Design review of a minibinder against a BadM/Rrf2 family transcriptional regulator

The target was a BadM/Rrf2 family transcriptional regulator from Bacteroidia.

Target sequence: MKLNTKTRYGLRAMIEIARETYKGGIFQKEIAKRQNLSNKYLDHIIYALKVAGLITNVKGKKSGYILTKPASEIAIIDIYNAFEPGICITDCFGDNYKCERENYCAAKLFWDDLNEIIIKYFKSTTLQNLLDKQIRLEEEVLQNKEKNIVI

Starting binder sequence: GDDDDDDEEEDALLRRLARRAYREAGDDPRALRRAFARYVAEHYQSDYDFGLDFYDDNEDEIRRMARQ

This is the structural model for those sequences.
Amino acid sequence: MKLNTKTRYGLRAMIEIARETYKGGIFQKEIAKRQNLSNKYLDHIIYALKVAGLITNVKGKKSGYILTKPASEIAIIDIYNAFEPGICITDCFGDNYKCERENYCAAKLFWDDLNEIIIKYFKSTTLQNLLDKQIRLEEEVLQNKEKNIVI
Amino acid sequence: GDDDDDDEEEDALLRRLARRAYREAGDDPRALRRAFARYVAEHYQSDYDFGLDFYDDNEDEIRRMARQ
């Protein structure tokens, strides 16, 4: 399974928007700067996130964004679905796939189980979980730099 | 304003990368796509899949820039 590139960068953009939502929001070009992304590429990502109802413009600001609901209420699957039609790890899962062995294939049952595990993980993980982890990692990096300077 | 300046700088970058890709690939659209994808991915310190997706999102504009 390989994630859509927009999904990968969309998640990083959402972390930055979550970080700034209660501080007045964040402009798109600042997201691009922090994440080392093309602003043109980010245009497509921002559009998809708005259409999915996950972000909205800050009142009176054309390119500034905030979350539409608390980060704890945004599951990773909600972000994934802004860019992907669904989680399907093989063609055997696709709606257009027809397999005569569908009811008798142990390999298909194995892939079904794995696909469900992935769905459950995406549903149970929130944007707030990722934001908290990101902030904790940044604090650890700063503490390590302070130790090295004191040497 | 500030947004317009950043857009002009990115457009200048994309023109430069498109022309470089054209020098390598010529008029072959598939070769242009591959070459541009490598250069834009390198610039943003990203992977080839990003570069291909970027090209596909902006194909008409990049092809115009390559021939200018």

All structures and outcomes described here were computed, and none was confirmed by experiment.

One would expect the D6N/E10N variant to bind the target far more weakly than the starting design. In the binder's first helix, D6 had formed a salt bridge with target K29, while E10 had hydrogen-bonded to target S38 and the backbone of N39. The variant could not be placed reliably on the target, perhaps because neutral amides suited this lysine-rich surface less well than acids.

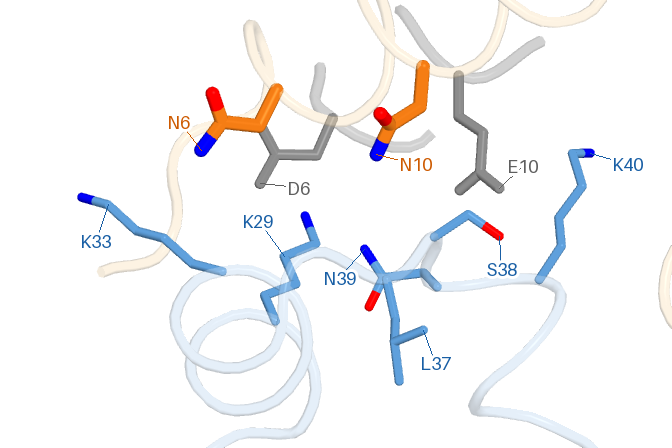
E10N and D6N are shown near target K29, S38, N39 and K40, with old side chains gray, new ones orange and target residues blue. These views use one predicted model apiece and draw its polar contacts as dashes; the description keeps to bonds found in a majority of the models.

E10D/F50P/D57V greatly weakened predicted affinity and left the binding mode uncertain. Aspartate shortened the reach of binder position 10, and valine removed the charge that had paired D57 with target K6. Proline, a poor helix former, replaced a third-helix ring that had rested on target T5, Y9 and Y41. Any of these could have been responsible.

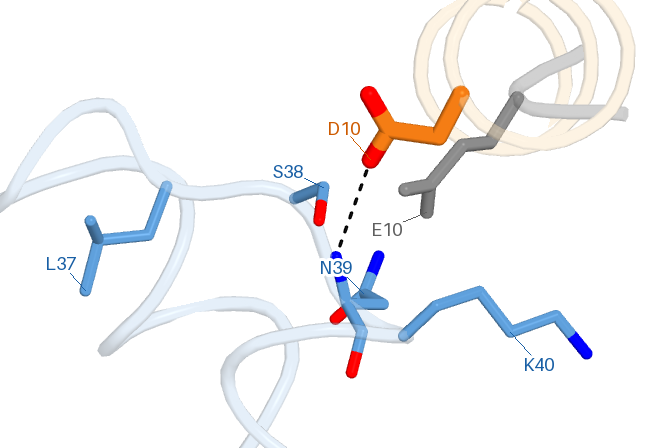
E10D is shown with target L37, S38, N39 and K40.

The L14Q/D57N variant was predicted to bind far less strongly than the running best, still the starting design. Binder L14 had lain against target K40, and D57 had touched H44 while pairing with K6. No dependable complex emerged, so the cost of a more polar position 14 could not be separated from that of asparagine at 57.

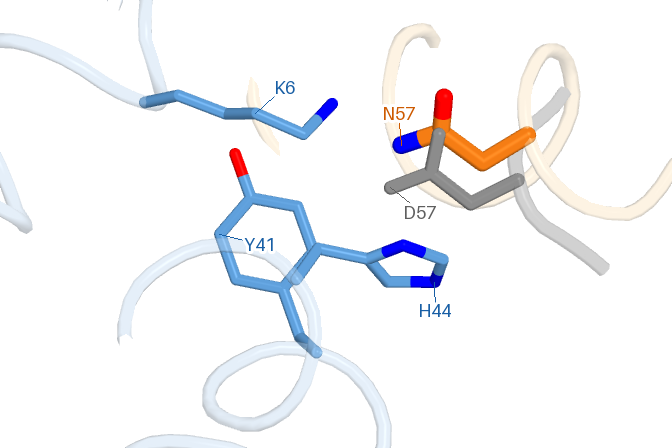
D57N is shown with target K6, Y41 and H44.

One would expect Y44H/F54K to bind much more weakly than the running best. Binder Y44, in the second helix, had covered target L37 and S38, and F54 had covered S38 and Y41. The variant found no settled position. Histidine offered a smaller ring, and lysine put a positive charge on an already basic interface, both plausible liabilities.

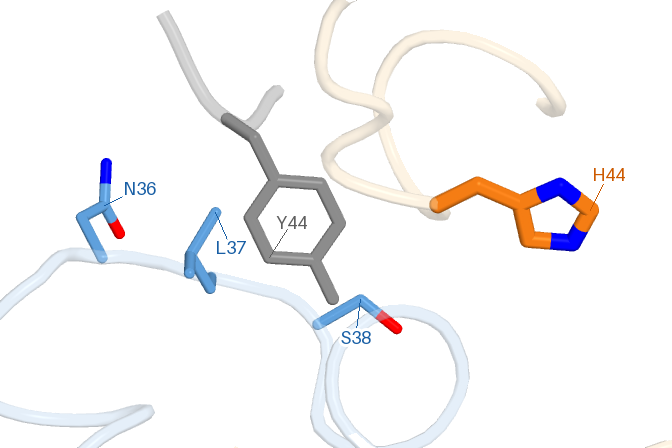
Y44H is shown with target N36, L37 and S38, with the variant overlaid on the earlier design's pose.

L13A/N58L improved predicted affinity, and both mutations were carried forward in the new running best. Binder N58 had only grazed target K40 and H44, whereas L58 packed against K40, whose long aliphatic stem can suit a leucine. Position 13 made no lasting target contact before or after, though an indirect contribution remained possible. The gain came even as binder D3 and D6 lost their salt bridges to target K29, suggesting that those were dispensable.

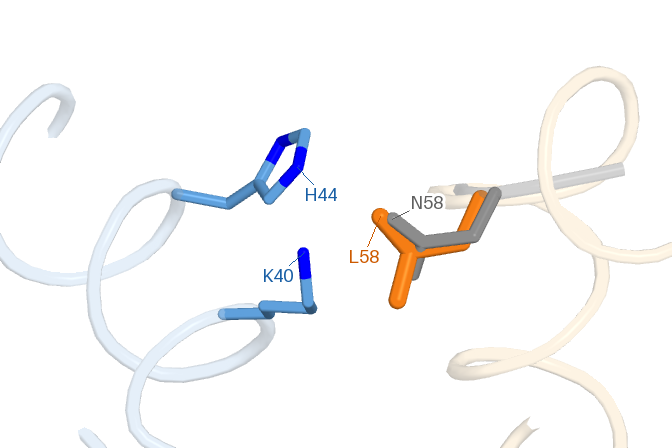
N58L is shown with target K40 and H44.

In the model, Y44L/D49N/E61H bound far less strongly than the running best and had no reliable pose. Besides removing the ring at binder position 44, it replaced acids at either end of the third-helix contact surface: D49 had paired with target K2, and E61 with K40. Both packing and charge complementarity may have suffered.

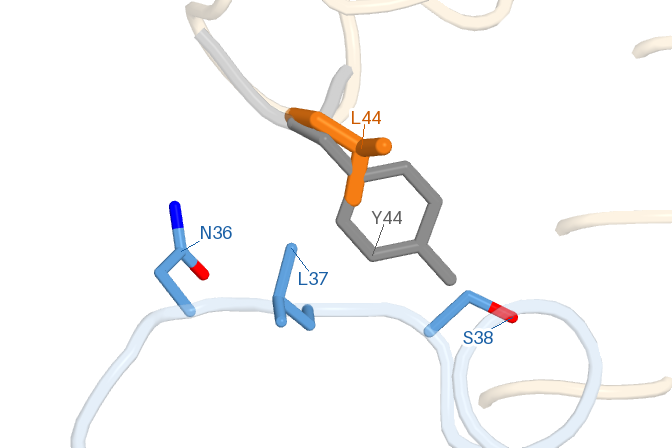
Y44L is shown with target N36, L37 and S38, with the variant superimposed on the earlier design's pose.

The E10L/E61W variant would be expected to bind much more weakly than the running best. Binder E10 had hydrogen-bonded to target S38 and the backbone of N39 and K40, and E61 had countered the charge of K40. Hydrophobic side chains could not reproduce those interactions, which may explain why no convincing complex formed.

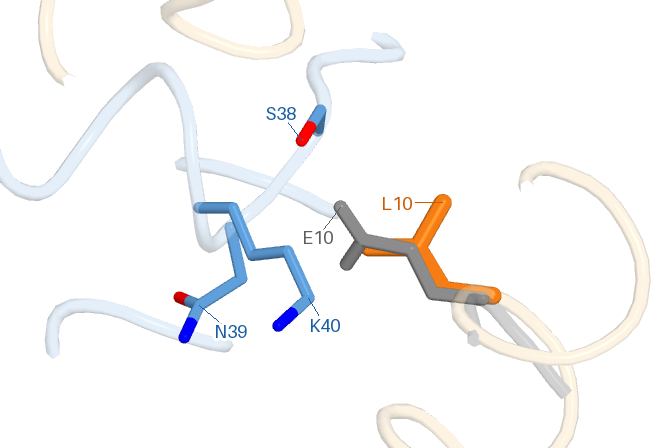
E10L is shown with target S38, N39 and K40, with the variant overlaid on the earlier design's pose.

Y44T/Q45N sharply weakened predicted affinity, leaving the binder's placement unresolved. Binder Q45, in a loop, had only brushed target N36, making Y44 the likelier source of the loss. Its hydrogen bond to N36 used the backbone and could in principle survive mutation, but threonine could hardly cover target L37 and S38 as tyrosine had.

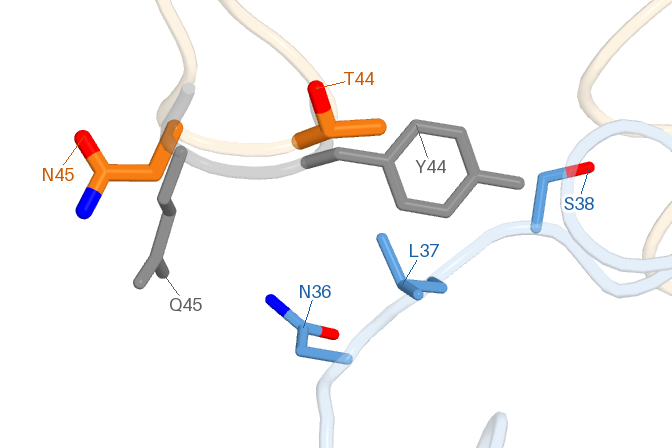
Y44T and Q45N are shown with target N36, L37 and S38.

The D47Q/F50Q/F54Y variant was computed to bind far less strongly than the running best. Binder D47 had formed a salt bridge with target R8, and F50 and F54 had both packed against target Y41. The mutations removed that charge and made the aromatic patch more polar, but without a trustworthy pose their effects could not be distinguished.

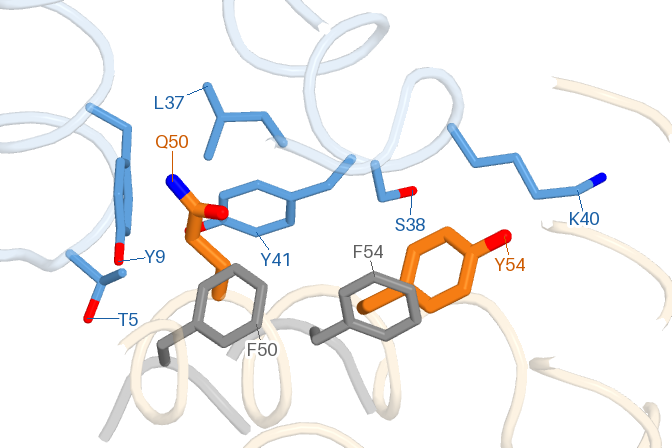
F50Q and F54Y are shown near target T5, Y9, S38 and Y41, with the variant laid over the earlier design's pose.

One would expect S46N/F50L/D57E to bind more weakly than the running best. Binder N46 lost the serine's hydrogen bond to target Y9, although D47 gained one. L50 kept target Y9 and Y41 and exchanged T5 for L37, while E57 kept the K6 salt bridge and added a hydrogen bond to H44. Binder D3 and D6 regained their salt bridges to target K29, but D53 lost its polar bonds to K6 and Y41. Those central bonds may have been worth more than the gains.

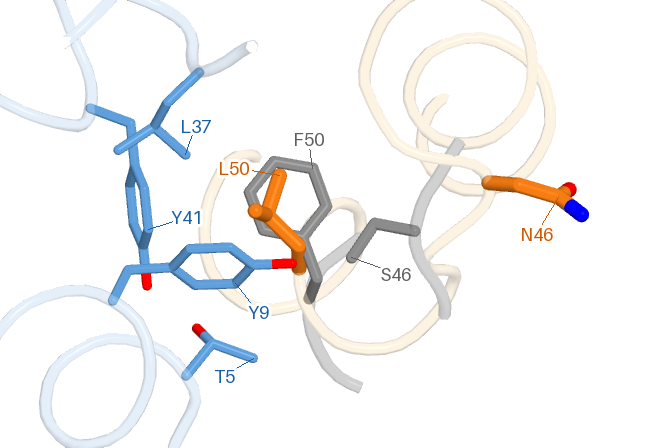
F50L and S46N are shown with target T5, Y9, L37 and Y41.

Y44W/D57T weakened predicted affinity by a large margin and gave no credible pose. Tryptophan may have been too bulky where binder Y44 had met target L37 and S38. Threonine also gave up the salt bridge from binder position 57 to target K6, and this variant alone could not show which change mattered.

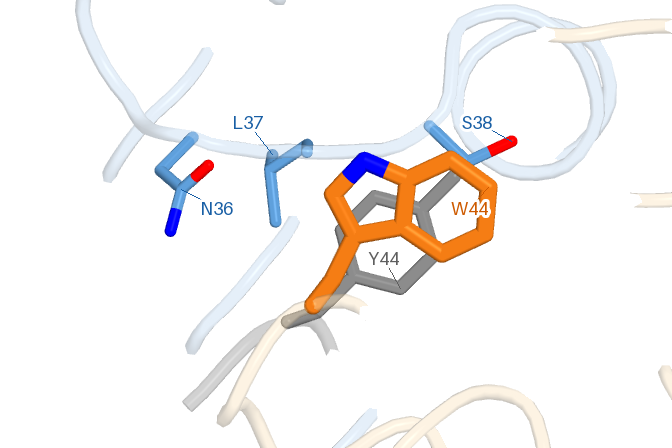
Y44W is shown with target N36, L37 and S38.

Modelled binding of E10L/D49S/D53Y was far weaker than that of the running best, with no well-defined complex. Binder D53 had paired with target K6 and hydrogen-bonded to Y41, a snug polar site that tyrosine may have crowded. The variant also lacked the acids that had engaged target K2 and the S38 to K40 segment.

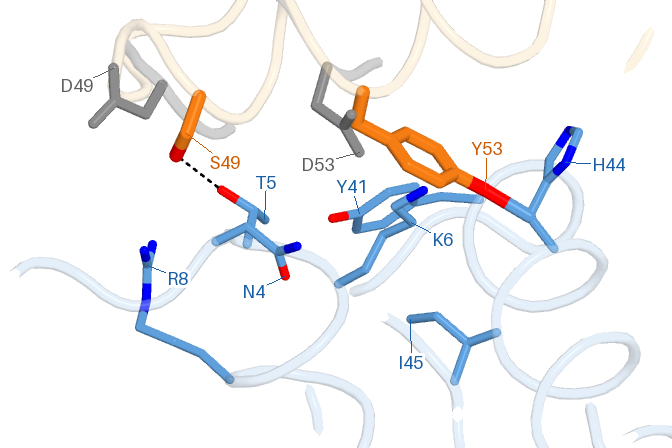
D53Y and D49S are shown near target T5, K6, R8 and Y41.

The D3E/E9A/D57T variant would be expected to bind far more tightly, and it became the running best with all its mutations retained. Binder E3 kept the packing and backbone hydrogen bond that D3 had made with target K29, and position 9 remained without a steady contact. T57 traded the K6 salt bridge for a hydrogen bond and packed against target K6, Y41 and H44, while binder D53 gained contact with T5. Threonine's hydroxyl and methyl groups plausibly suited this mixed polar and aromatic site, although its share was not isolated. Its presence here pointed to Y44W as the likelier problem in the preceding threonine variant.

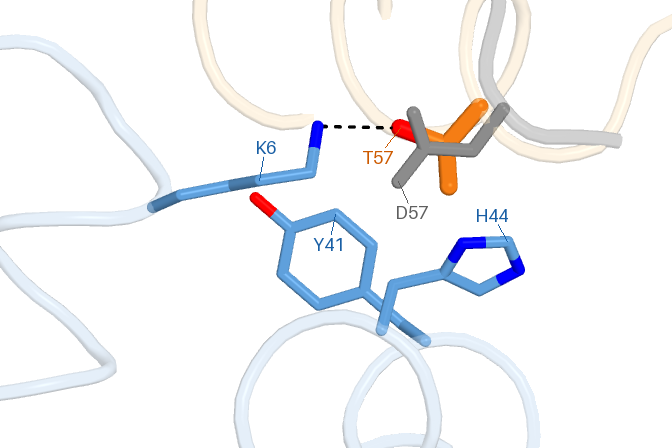
D57T is shown with target K6, Y41 and H44.

E10Q/S46I/D53F greatly reduced predicted affinity and left no reliable binding mode. Isoleucine could not make binder S46's hydrogen bond to target Y9, and phenylalanine could not make D53's bonds to K6 and Y41. Together with the lost charge at position 10, this probably left several polar target groups poorly matched.

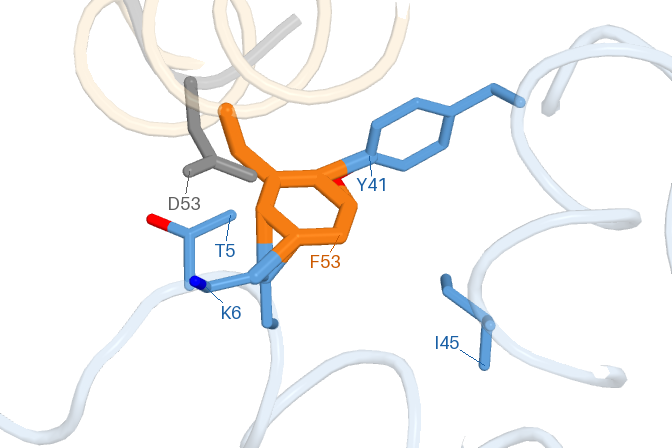
D53F is shown with target T5, K6, Y41 and I45.

The E10Q/Y44F variant was predicted to bind much less strongly than the running best, and its pose was uncertain. Both mutations were conservative: one turned a carboxylate into an amide, and the other removed a hydroxyl. Binder Y44 had shown no side-chain hydrogen bond to the target, so suspicion fell more on E10Q, since an amide is a weaker acceptor for the backbone of target N39 and K40.

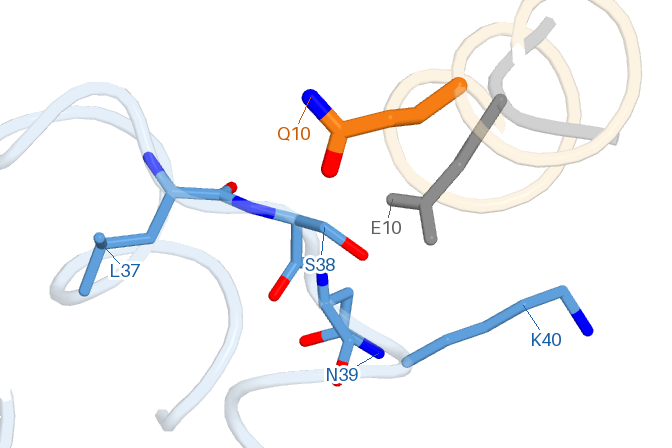
E10Q is shown with target L37, S38, N39 and K40, with the variant superimposed on the earlier design's pose.

One would expect E10G/F50W to bind far more weakly than the running best. Binder G10 held none of the glutamate's contacts, and E3 and D7 lost their hold on target K29, suggesting a loosened first helix. W50 still met target Y9 and Y41 but no longer T5, and a new hydrogen bond from binder D53 to T5 evidently did not compensate.

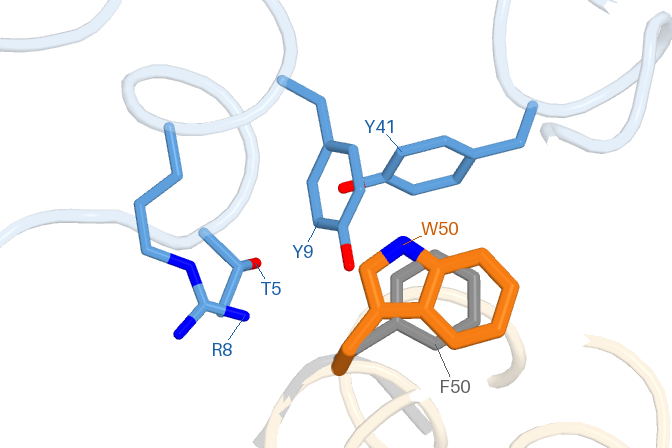
F50W is shown with target T5, R8, Y9 and Y41.

F50L/D53E/L58E severely weakened predicted affinity, and the complex could not be modelled with confidence. Binder position 50 lost its ring, the longer acid at 53 may have fitted poorly between target K6 and Y41, and position 58 lost the leucine that had packed against K40. Adding negative charge near a lysine was apparently not enough.

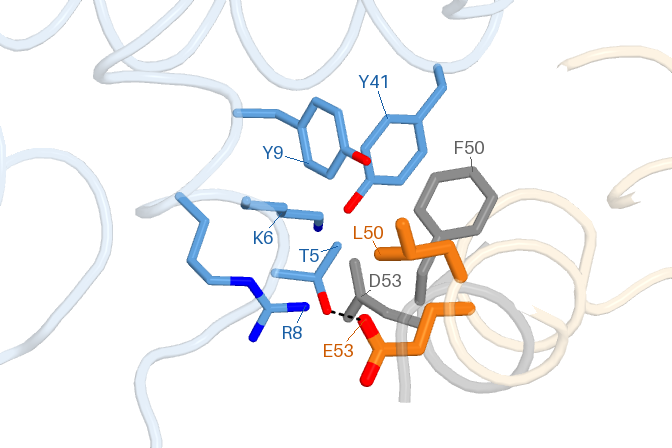
F50L and D53E are shown near target T5, K6, Y9 and Y41.

In the prediction, D11Y/F54L bound far less strongly than the running best. Binder Y11 made no persistent contact in place of the salt bridge to target K40, and L54 kept Y41 but lost S38. Binder D53 gained packing against target Y41, yet L14 slipped off K40 and T57 stopped packing against K6, suggesting that the disturbance spread beyond the mutated sites.

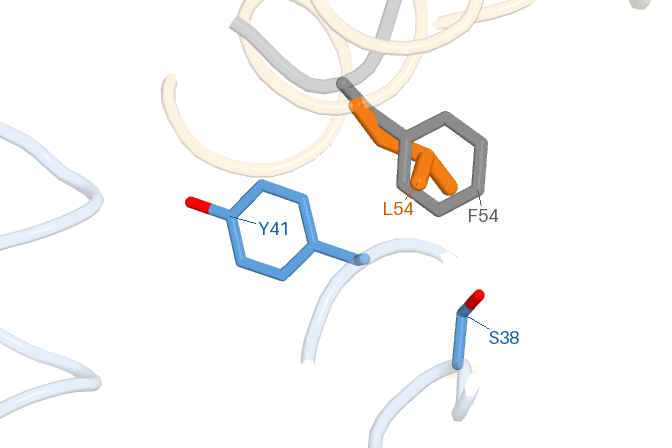
F54L is shown with target S38 and Y41.

The E10D/D53S variant would be expected to bind much more weakly than the running best. Binder D10 retained the charge but only skimmed target N39, apparently too short to make the glutamate's hydrogen bonds. S53 still touched target T5 and hydrogen-bonded to Y41, but lost the K6 salt bridge. Either loss could have driven the result.

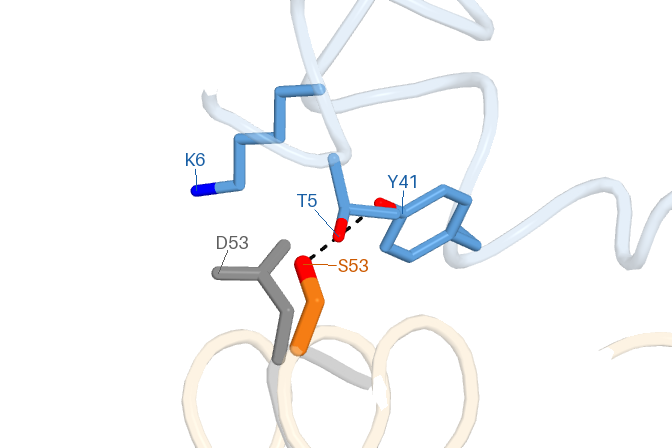
D53S is shown with target T5, K6 and Y41.

The best design overall carried D3E/E9A/L13A/D57T/N58L. It had a confidently modelled interface and was predicted to bind far more tightly than the starting design.

Final binder sequence: GDEDDDDEAEDAALRRLARRAYREAGDDPRALRRAFARYVAEHYQSDYDFGLDFYDTLEDEIRRMARQ

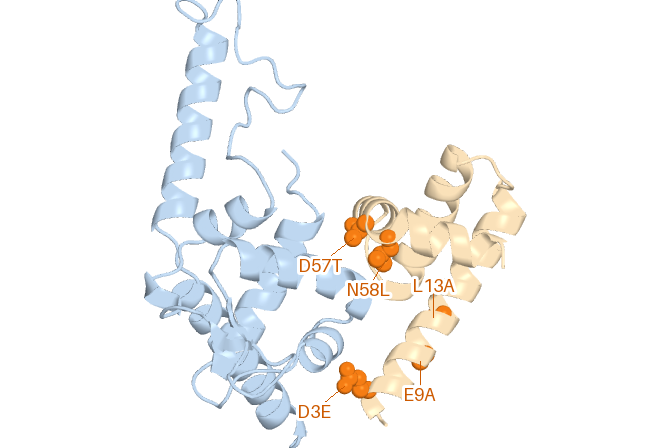
The whole final complex is shown with the target pale blue, the binder pale orange and side chains that differ from the start as orange spheres.

For this target, the predictions favored an aromatic center ringed by well-placed acids, with the caveat that mutations were always tested in combination. On the binder, that meant Y44 against target L37 and S38, and F50 and F54 against Y41 and its neighbors. It also meant glutamate at 10, with the length and charge to engage S38 and the N39 and K40 backbone, and aspartate at 53 for K6 and Y41. Supporting contacts ran from binder D7 to target K29, D11 and E61 to K40, D47 to R8, D49 to K2, and S46 to Y9. Beside these, the predictions favored a small hydroxyl-bearing threonine at binder position 57 and leucines at 14 and 58 against target K40. They argued against shortening or neutralizing binder E10, replacing D53 or the central rings, and adding salt bridges at the edge at the expense of the central fit.